The target was the Escherichia coli chaperone protein Skp.

Target sequence: ADKIAIVNMGSLFQQVAQKTGVSNTLENEFKGRASELQRMETDLQAKMKKLQSMKAGSDRTKLEKDVMAQRQTFAQKAQAFEQDRARRSNEERGKLVTRIQTAVKSVANSQDIDLVVDANAVAYNSSDVKDITADVLKQVK

Starting binder sequence: SEFEEALLSLANRIFDEIDRRAVEALREEGRELGKEEEAEAIVNEVRGLISSARRVFMIDLLFLLALSQ

Predicted starting complex, target first:
Amino acid sequence: ADKIAIVNMGSLFQQVAQKTGVSNTLENEFKGRASELQRMETDLQAKMKKLQSMKAGSDRTKLEKDVMAQRQTFAQKAQAFEQDRARRSNEERGKLVTRIQTAVKSVANSQDIDLVVDANAVAYNSSDVKDITADVLKQVK
Amino acid sequence: SEFEEALLSLANRIFDEIDRRAVEALREEGRELGKEEEAEAIVNEVRGLISSARRVFMIDLLFLLALSQ
């Protein structure tokens, strides 16, 4: 028979991500680079405030050059940091999605379910349509 | 100064709104197309681009203000 079930993929993703601590793992991975960018930003702000109080002259020109060089380095590092963070986030999300999909397949096979539909794509289902979200969550753990 | 603080605050509010609108649009499109996984990957990339652009813009703005004496 053609048995259909629903699953709440969004709920599964949130619960699995929370339990595995992926946000904390990524935060720890990037905290050193985040601190470096913060120090560079603070240093730049201090130098720019100093420029506002300096009279024209060779000392001011030297600081302007230093700030210009540091701005370029900061921009390069900030861009690389955000690109790496997005890439790592996408890699970890992909791993979690794959794990959830594998669990959905396993639960569907064990319960002779032919089709599983995301609950968010369903306008209506009767009580006869099984919600396997809880069963899938147990498998992913 | 008060003017400088107001300008920085305005710039931040603009970037906040750009972020919010971009994320909302991408997620809504993903839901409508059944491509939520792909949409989240794009959201992560776009948020990174917005974040780096904000950081650079704010530094550039402060530098221009400092040069005006």

All structures and binding effects here were computed by a model, so experiments might show something different.

The first mutant changed binder Leu67 to Ser, near the end of the second helix, where the leucine had rested against target Glu64. Given this mutation, the model expected greatly diminished binding. It could no longer place the binder reliably, which suggested that a small polar group could not replace the leucine's nonpolar packing. The starting design remained the running best.

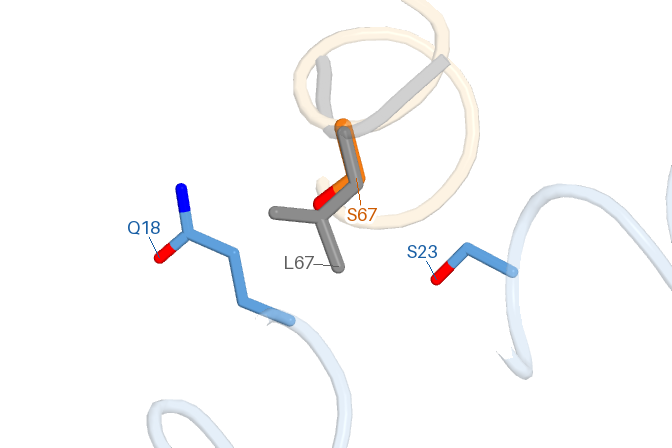
Leu67 to Ser, with the old binder overlaid on the new pose, the old side chain in gray, the new one in orange, and target Gln18 and Ser23 in blue. Each close-up shows one of several predicted models, with close polar atoms joined by dashes; only those that persist from model to model count as bonds in the text.

Binder Ala66 to Lys altered the adjacent residue, which had touched target Met48 and Gln52 and hydrogen-bonded through its backbone to target Arg60. Predicted binding moved sharply downward from the running best, and the mutation was dropped. No dependable pose emerged, possibly because a positive charge was poorly suited to a spot so close to that arginine.

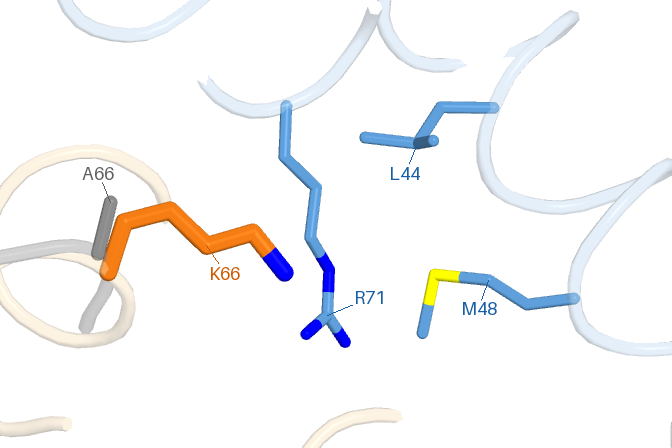
Ala66 to Lys, with the old binder overlaid on the new pose and target Leu44, Met48 and Arg71 drawn.

Binder Ala41 to Gly lay earlier in the second helix, where the alanine's backbone had hydrogen-bonded to target Asn90. Computed affinity turned out far lower, so alanine stayed. The binder's placement became uncertain. Since glycine could in principle have made the same backbone bond, the likelier cause was its flexibility, which tends to destabilize helices.

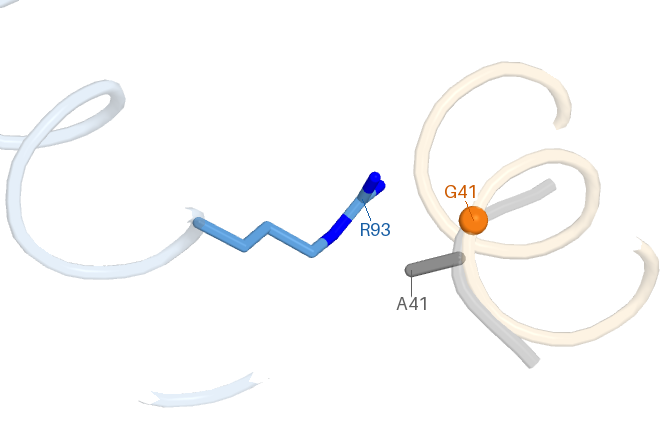
Ala41 to Gly, with the old binder overlaid on the new pose and target Arg93 drawn.

The next mutant combined binder Ser52 to Val and Val56 to Ile, midway along the second helix. The serine had lain against target Glu82, and the valine against target Ala75. In the model, this mutant behaved as an improved binder, and it became the running best. Binder Val52 now reached target Ala78 and Gln79 as well as Glu82, while binder Ile56 stayed on target Ala75. Binder Arg55 also gained a salt bridge to target Glu41. The extra nonpolar bulk probably fitted the target helix more closely, although neither mutation could be credited alone.

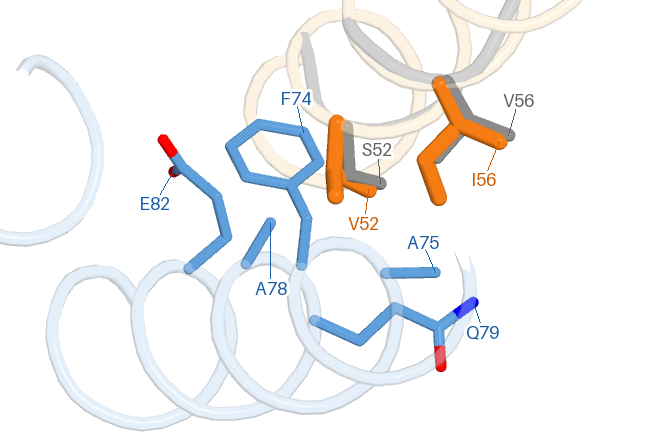
Ser52 to Val and Val56 to Ile, with target Phe74, Ala75, Ala78, Gln79 and Glu82.

Binder Ala41 to Ser was then paired with Leu62 to Lys, farther along the same helix. The alanine had made the backbone bond to target Asn90, and the leucine had leaned on target Met48. Predicted affinity came out about even with the running best, which was retained. The serine hydrogen-bonded to target Asn90, and the lysine kept the methionine contact. Elsewhere, binder Glu37 reached target Phe13, while binder Ala66 lost touch with target Met48. Either both mutations were neutral or their effects cancelled.

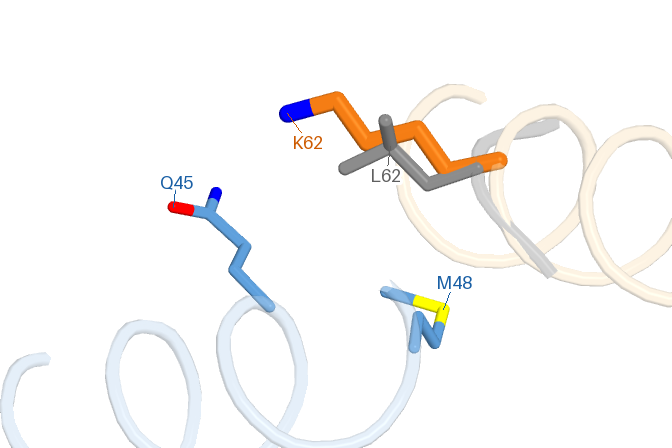
Leu62 to Lys in the double mutant, with target Gln45 and Met48.

Binder Leu62 to Lys was next made alone, again replacing the leucine beside target Met48. The model expected improved binding, and the mutation was carried forward. The lysine still lay against the methionine, and binder Phe63 gained contact with target Glu64. Lysine's long hydrocarbon stem may have preserved the packing while its charged tip suited the surrounding water. The comparison also implied that serine at binder position 41 had offset this benefit, consistent with serine favoring helices less than alanine does.

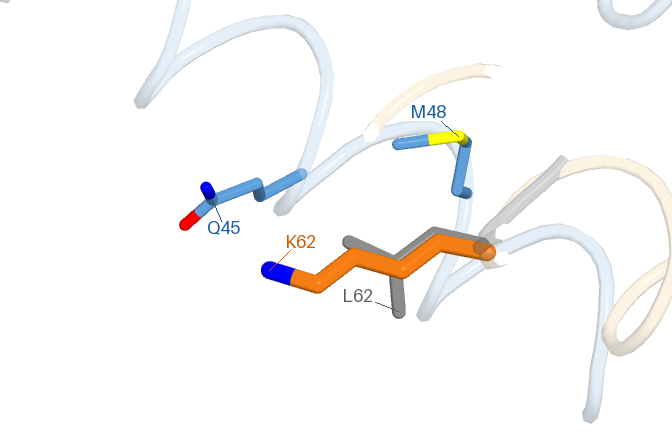
Leu62 to Lys alone, with target Gln45 and Met48.

Binder Asn44 to Asp changed a second-helix residue that had hydrogen-bonded to target Ser89 and Asn90 and packed against the latter. Modelled affinity turned out higher, making this mutant the running best. The aspartate kept the bond to target Ser89 and added a salt bridge and a backbone hydrogen bond with target Arg85. Binder Glu36 left the like-charged target Asp118 and bonded to target Asn120, and binder Glu37 met target Phe13. Binder Ala41 lost its bond to target Asn90 and replaced binder Glu40 against target Arg93. The new charge pair was a plausible source of the gain, though these neighboring shifts may have contributed.

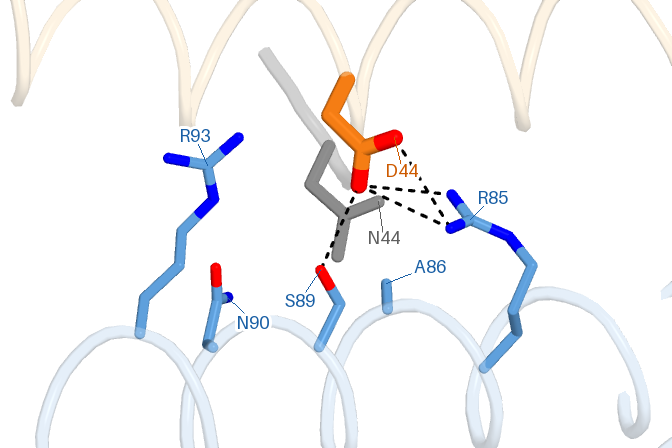
Asn44 to Asp, with target Arg85, Ala86, Ser89, Asn90 and Arg93.

Binder Asp60 to Asn and Leu67 to Ile came together, late in the second helix. The aspartate had formed a salt bridge with target Arg71, and the leucine had touched target Glu64. The mutant was predicted to bind much like the running best and was not adopted. The asparagine held the arginine through a hydrogen bond, and the isoleucine preserved the leucine's contact. Binder Ile59 also reached target Glu41, and binder Ala66 met target Gln52. Both replacements apparently kept enough of the original chemistry.

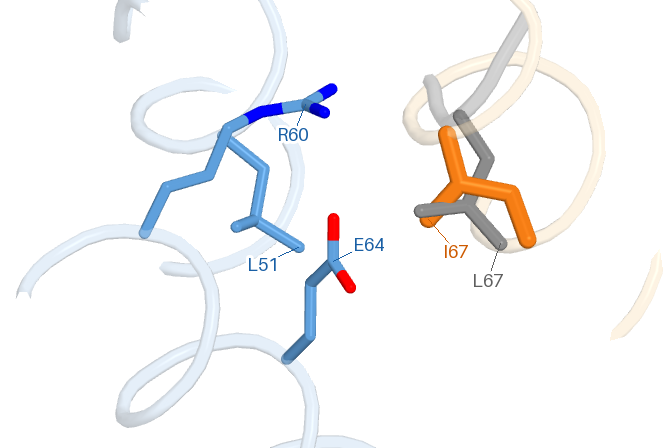
Leu67 to Ile, with target Leu51, Arg60 and Glu64.

Another mutant joined binder Ile59 to Met with Ala66 to Tyr. The isoleucine had nestled among target Leu44, Met48, Arg71 and Phe74, while the alanine had made its backbone bond to target Arg60. Computed affinity probably came out behind, and the running best stood. The methionine traded target Arg71 for Glu41. The tyrosine touched target Leu51 and Glu64, hydrogen-bonding to the latter, but the backbone bond was gone. Farther away, binder Gly34 and Glu37 bonded to target Asn120 and Gln14, respectively, while binder Glu36, Ala41 and Asp44 lost their respective links to target Asn120, Arg93 and Ser89. The helix may have sat less well, but neither mutation could be singled out.

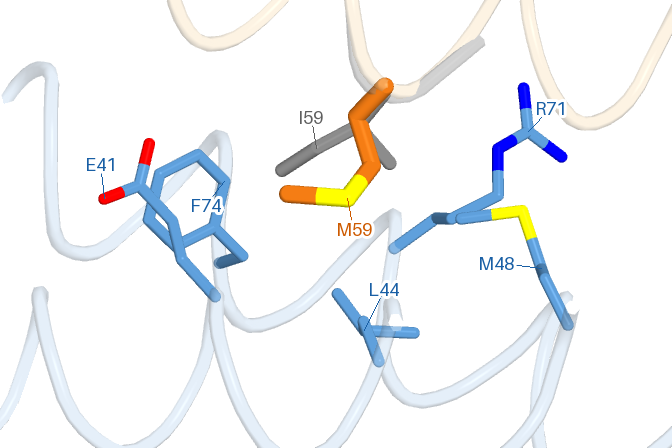
Ile59 to Met, with target Glu41, Leu44, Met48, Arg71 and Phe74.

Binder Gly48 to Lys replaced a second-helix residue that had only grazed target Glu82 and Arg85. Per the model, binding fell far below the running best, and glycine was kept. The complex had no well-defined arrangement. A long side chain probably lacked room where the helices approached each other, and its charge may have repelled the arginine.

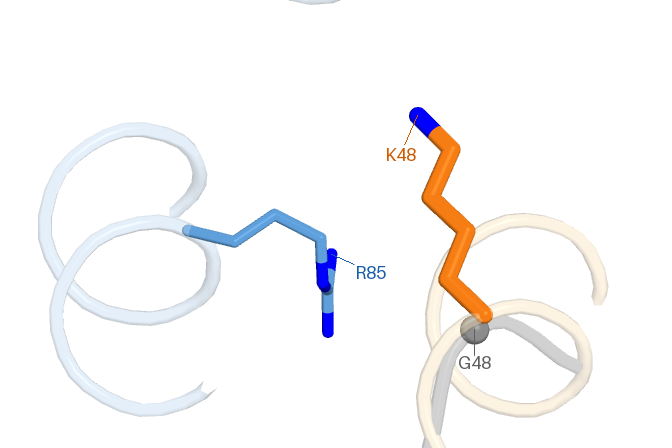
Gly48 to Lys, with the old binder overlaid on the new pose and target Arg85 drawn.

Binder Asp44 to Gln was combined with Ala66 to Ile. The aspartate had engaged target Arg85 and Ser89, and the alanine's backbone had held target Arg60. The model expected essentially unaltered binding, so neither mutation was kept. The glutamine found no lasting partner, whereas the isoleucine retained the backbone bond and settled against target Met48, Leu51 and Gln52. Among other shifts, binder Glu4 bonded to target Gln52, and binder Gly34 replaced Glu36 as the partner of target Asn120. Added packing at one end of the interface may have compensated for the salt bridge lost at the other.

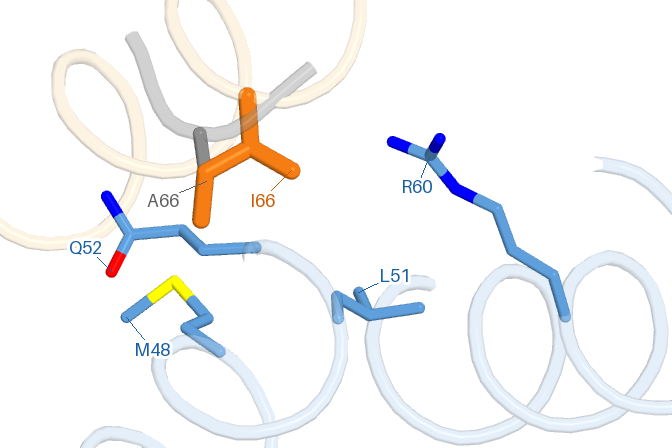
Ala66 to Ile, with target Met48, Leu51, Gln52 and Arg60.

Binder Leu67 to Gln revisited the leucine lying against target Glu64. Predicted binding moved steeply downward, leaving the running best in place. As with serine, the model found no trustworthy pose. Glutamine is much larger than serine, and isoleucine had been tolerated in a double mutant, so the position seemed to need hydrophobic character more than size alone.

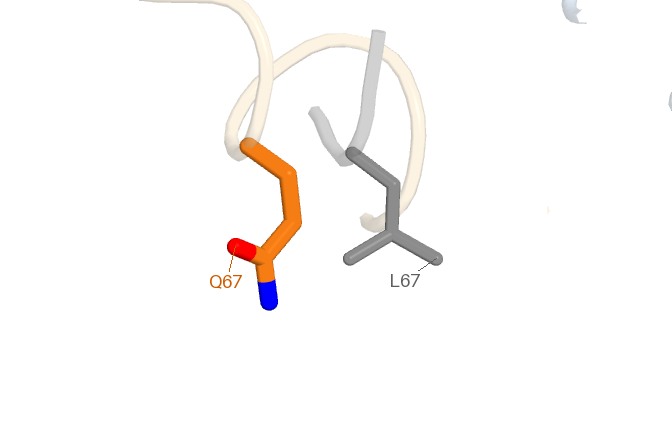
Leu67 to Gln, with the old binder overlaid on the new pose and no target residue near enough to draw.

Binder Leu8 to Lys, in the first helix, accompanied Arg55 to Lys, in the second. The leucine had made no consistent target contact, while the arginine had packed against target Glu41 and Phe74 and formed a salt bridge with the glutamate. Modelled affinity turned out probably lower, and both mutations were set aside. Binder Lys8 remained off the interface, and Lys55 kept the salt bridge and the phenylalanine contact but no longer packed against the glutamate. Among other changes, binder Glu36 left target Asn120 and again approached target Asp118. Reduced packing or a disturbed binder fold could have been responsible, but the mutations were not separated.

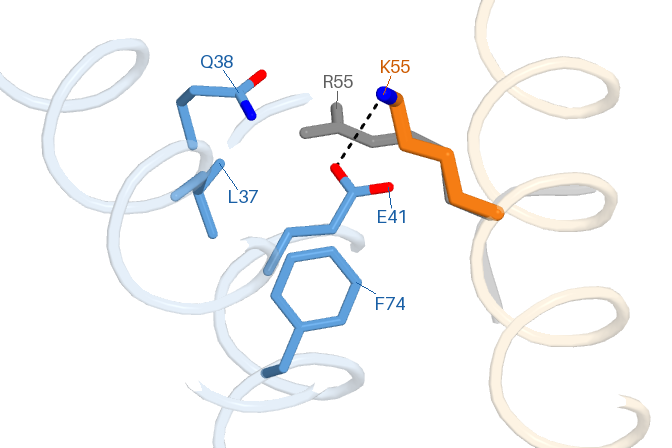
Arg55 to Lys, with target Leu37, Gln38, Glu41 and Phe74.

Binder Ala66 to His was paired with Gln69 to Thr. The alanine had bonded through its backbone to target Arg60, and the glutamine, in the terminal loop, had lacked a stable partner. In the prediction, the mutant behaved as a binder roughly equivalent to the running best, which was kept. The histidine lay against target Leu51 and Glu64 and hydrogen-bonded to the latter, while the threonine stayed free. Binder Lys62 gained a bond to target Gln45, but binder Asp44, Ile59 and Phe63 lost contact with target Ser89, Leu44 and Met48, respectively. These gains and losses appeared to balance.

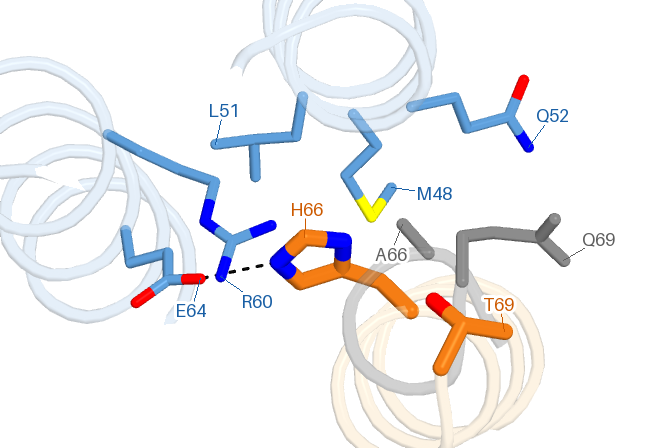
Ala66 to His and Gln69 to Thr, with target Met48, Leu51, Gln52, Arg60 and Glu64.

The best design overall carried Asn44 to Asp, Ser52 to Val, Val56 to Ile and Leu62 to Lys. It was predicted to bind far better than the start, with a confidently modelled interface.

Final binder sequence: SEFEEALLSLANRIFDEIDRRAVEALREEGRELGKEEEAEAIVDEVRGLISVARRIFMIDLKFLLALSQ

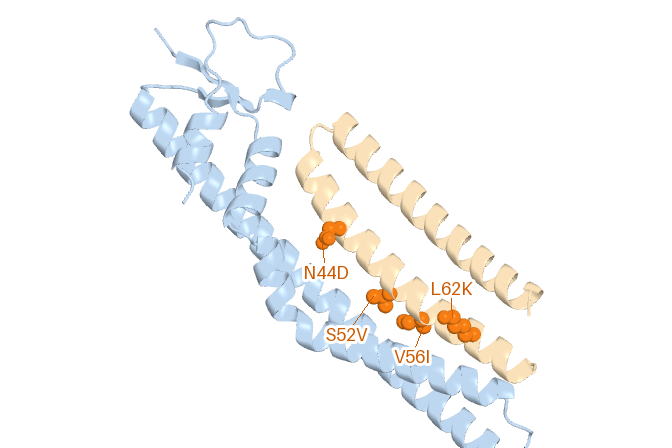
The whole final complex, with the target in pale blue, the binder in pale orange, and side chains that differ from the start as orange spheres.

The predictions favored a binder that met Skp with a largely nonpolar face of its second helix. Binder Val52 and Ile56 covered the target helix from Phe74 to Glu82, while binder Ile59 and Phe63 filled the hydrophobic patch around target Met48. Binder position 67 called for leucine or a similar side chain. Complementary charges bordered this face, with binder Asp44, Arg55 and Asp60 paired to target Arg85, Glu41 and Arg71, respectively, although neutral amides at 44 and 60 were tolerated in double mutants. Lysine was preferred to leucine at binder position 62, and alanine suited position 41. Binder position 66 accepted isoleucine or histidine alongside other mutations, without a net gain. The predictions weighed most heavily against polar side chains at binder position 67, lysine at 48 or 66, and glycine at 41.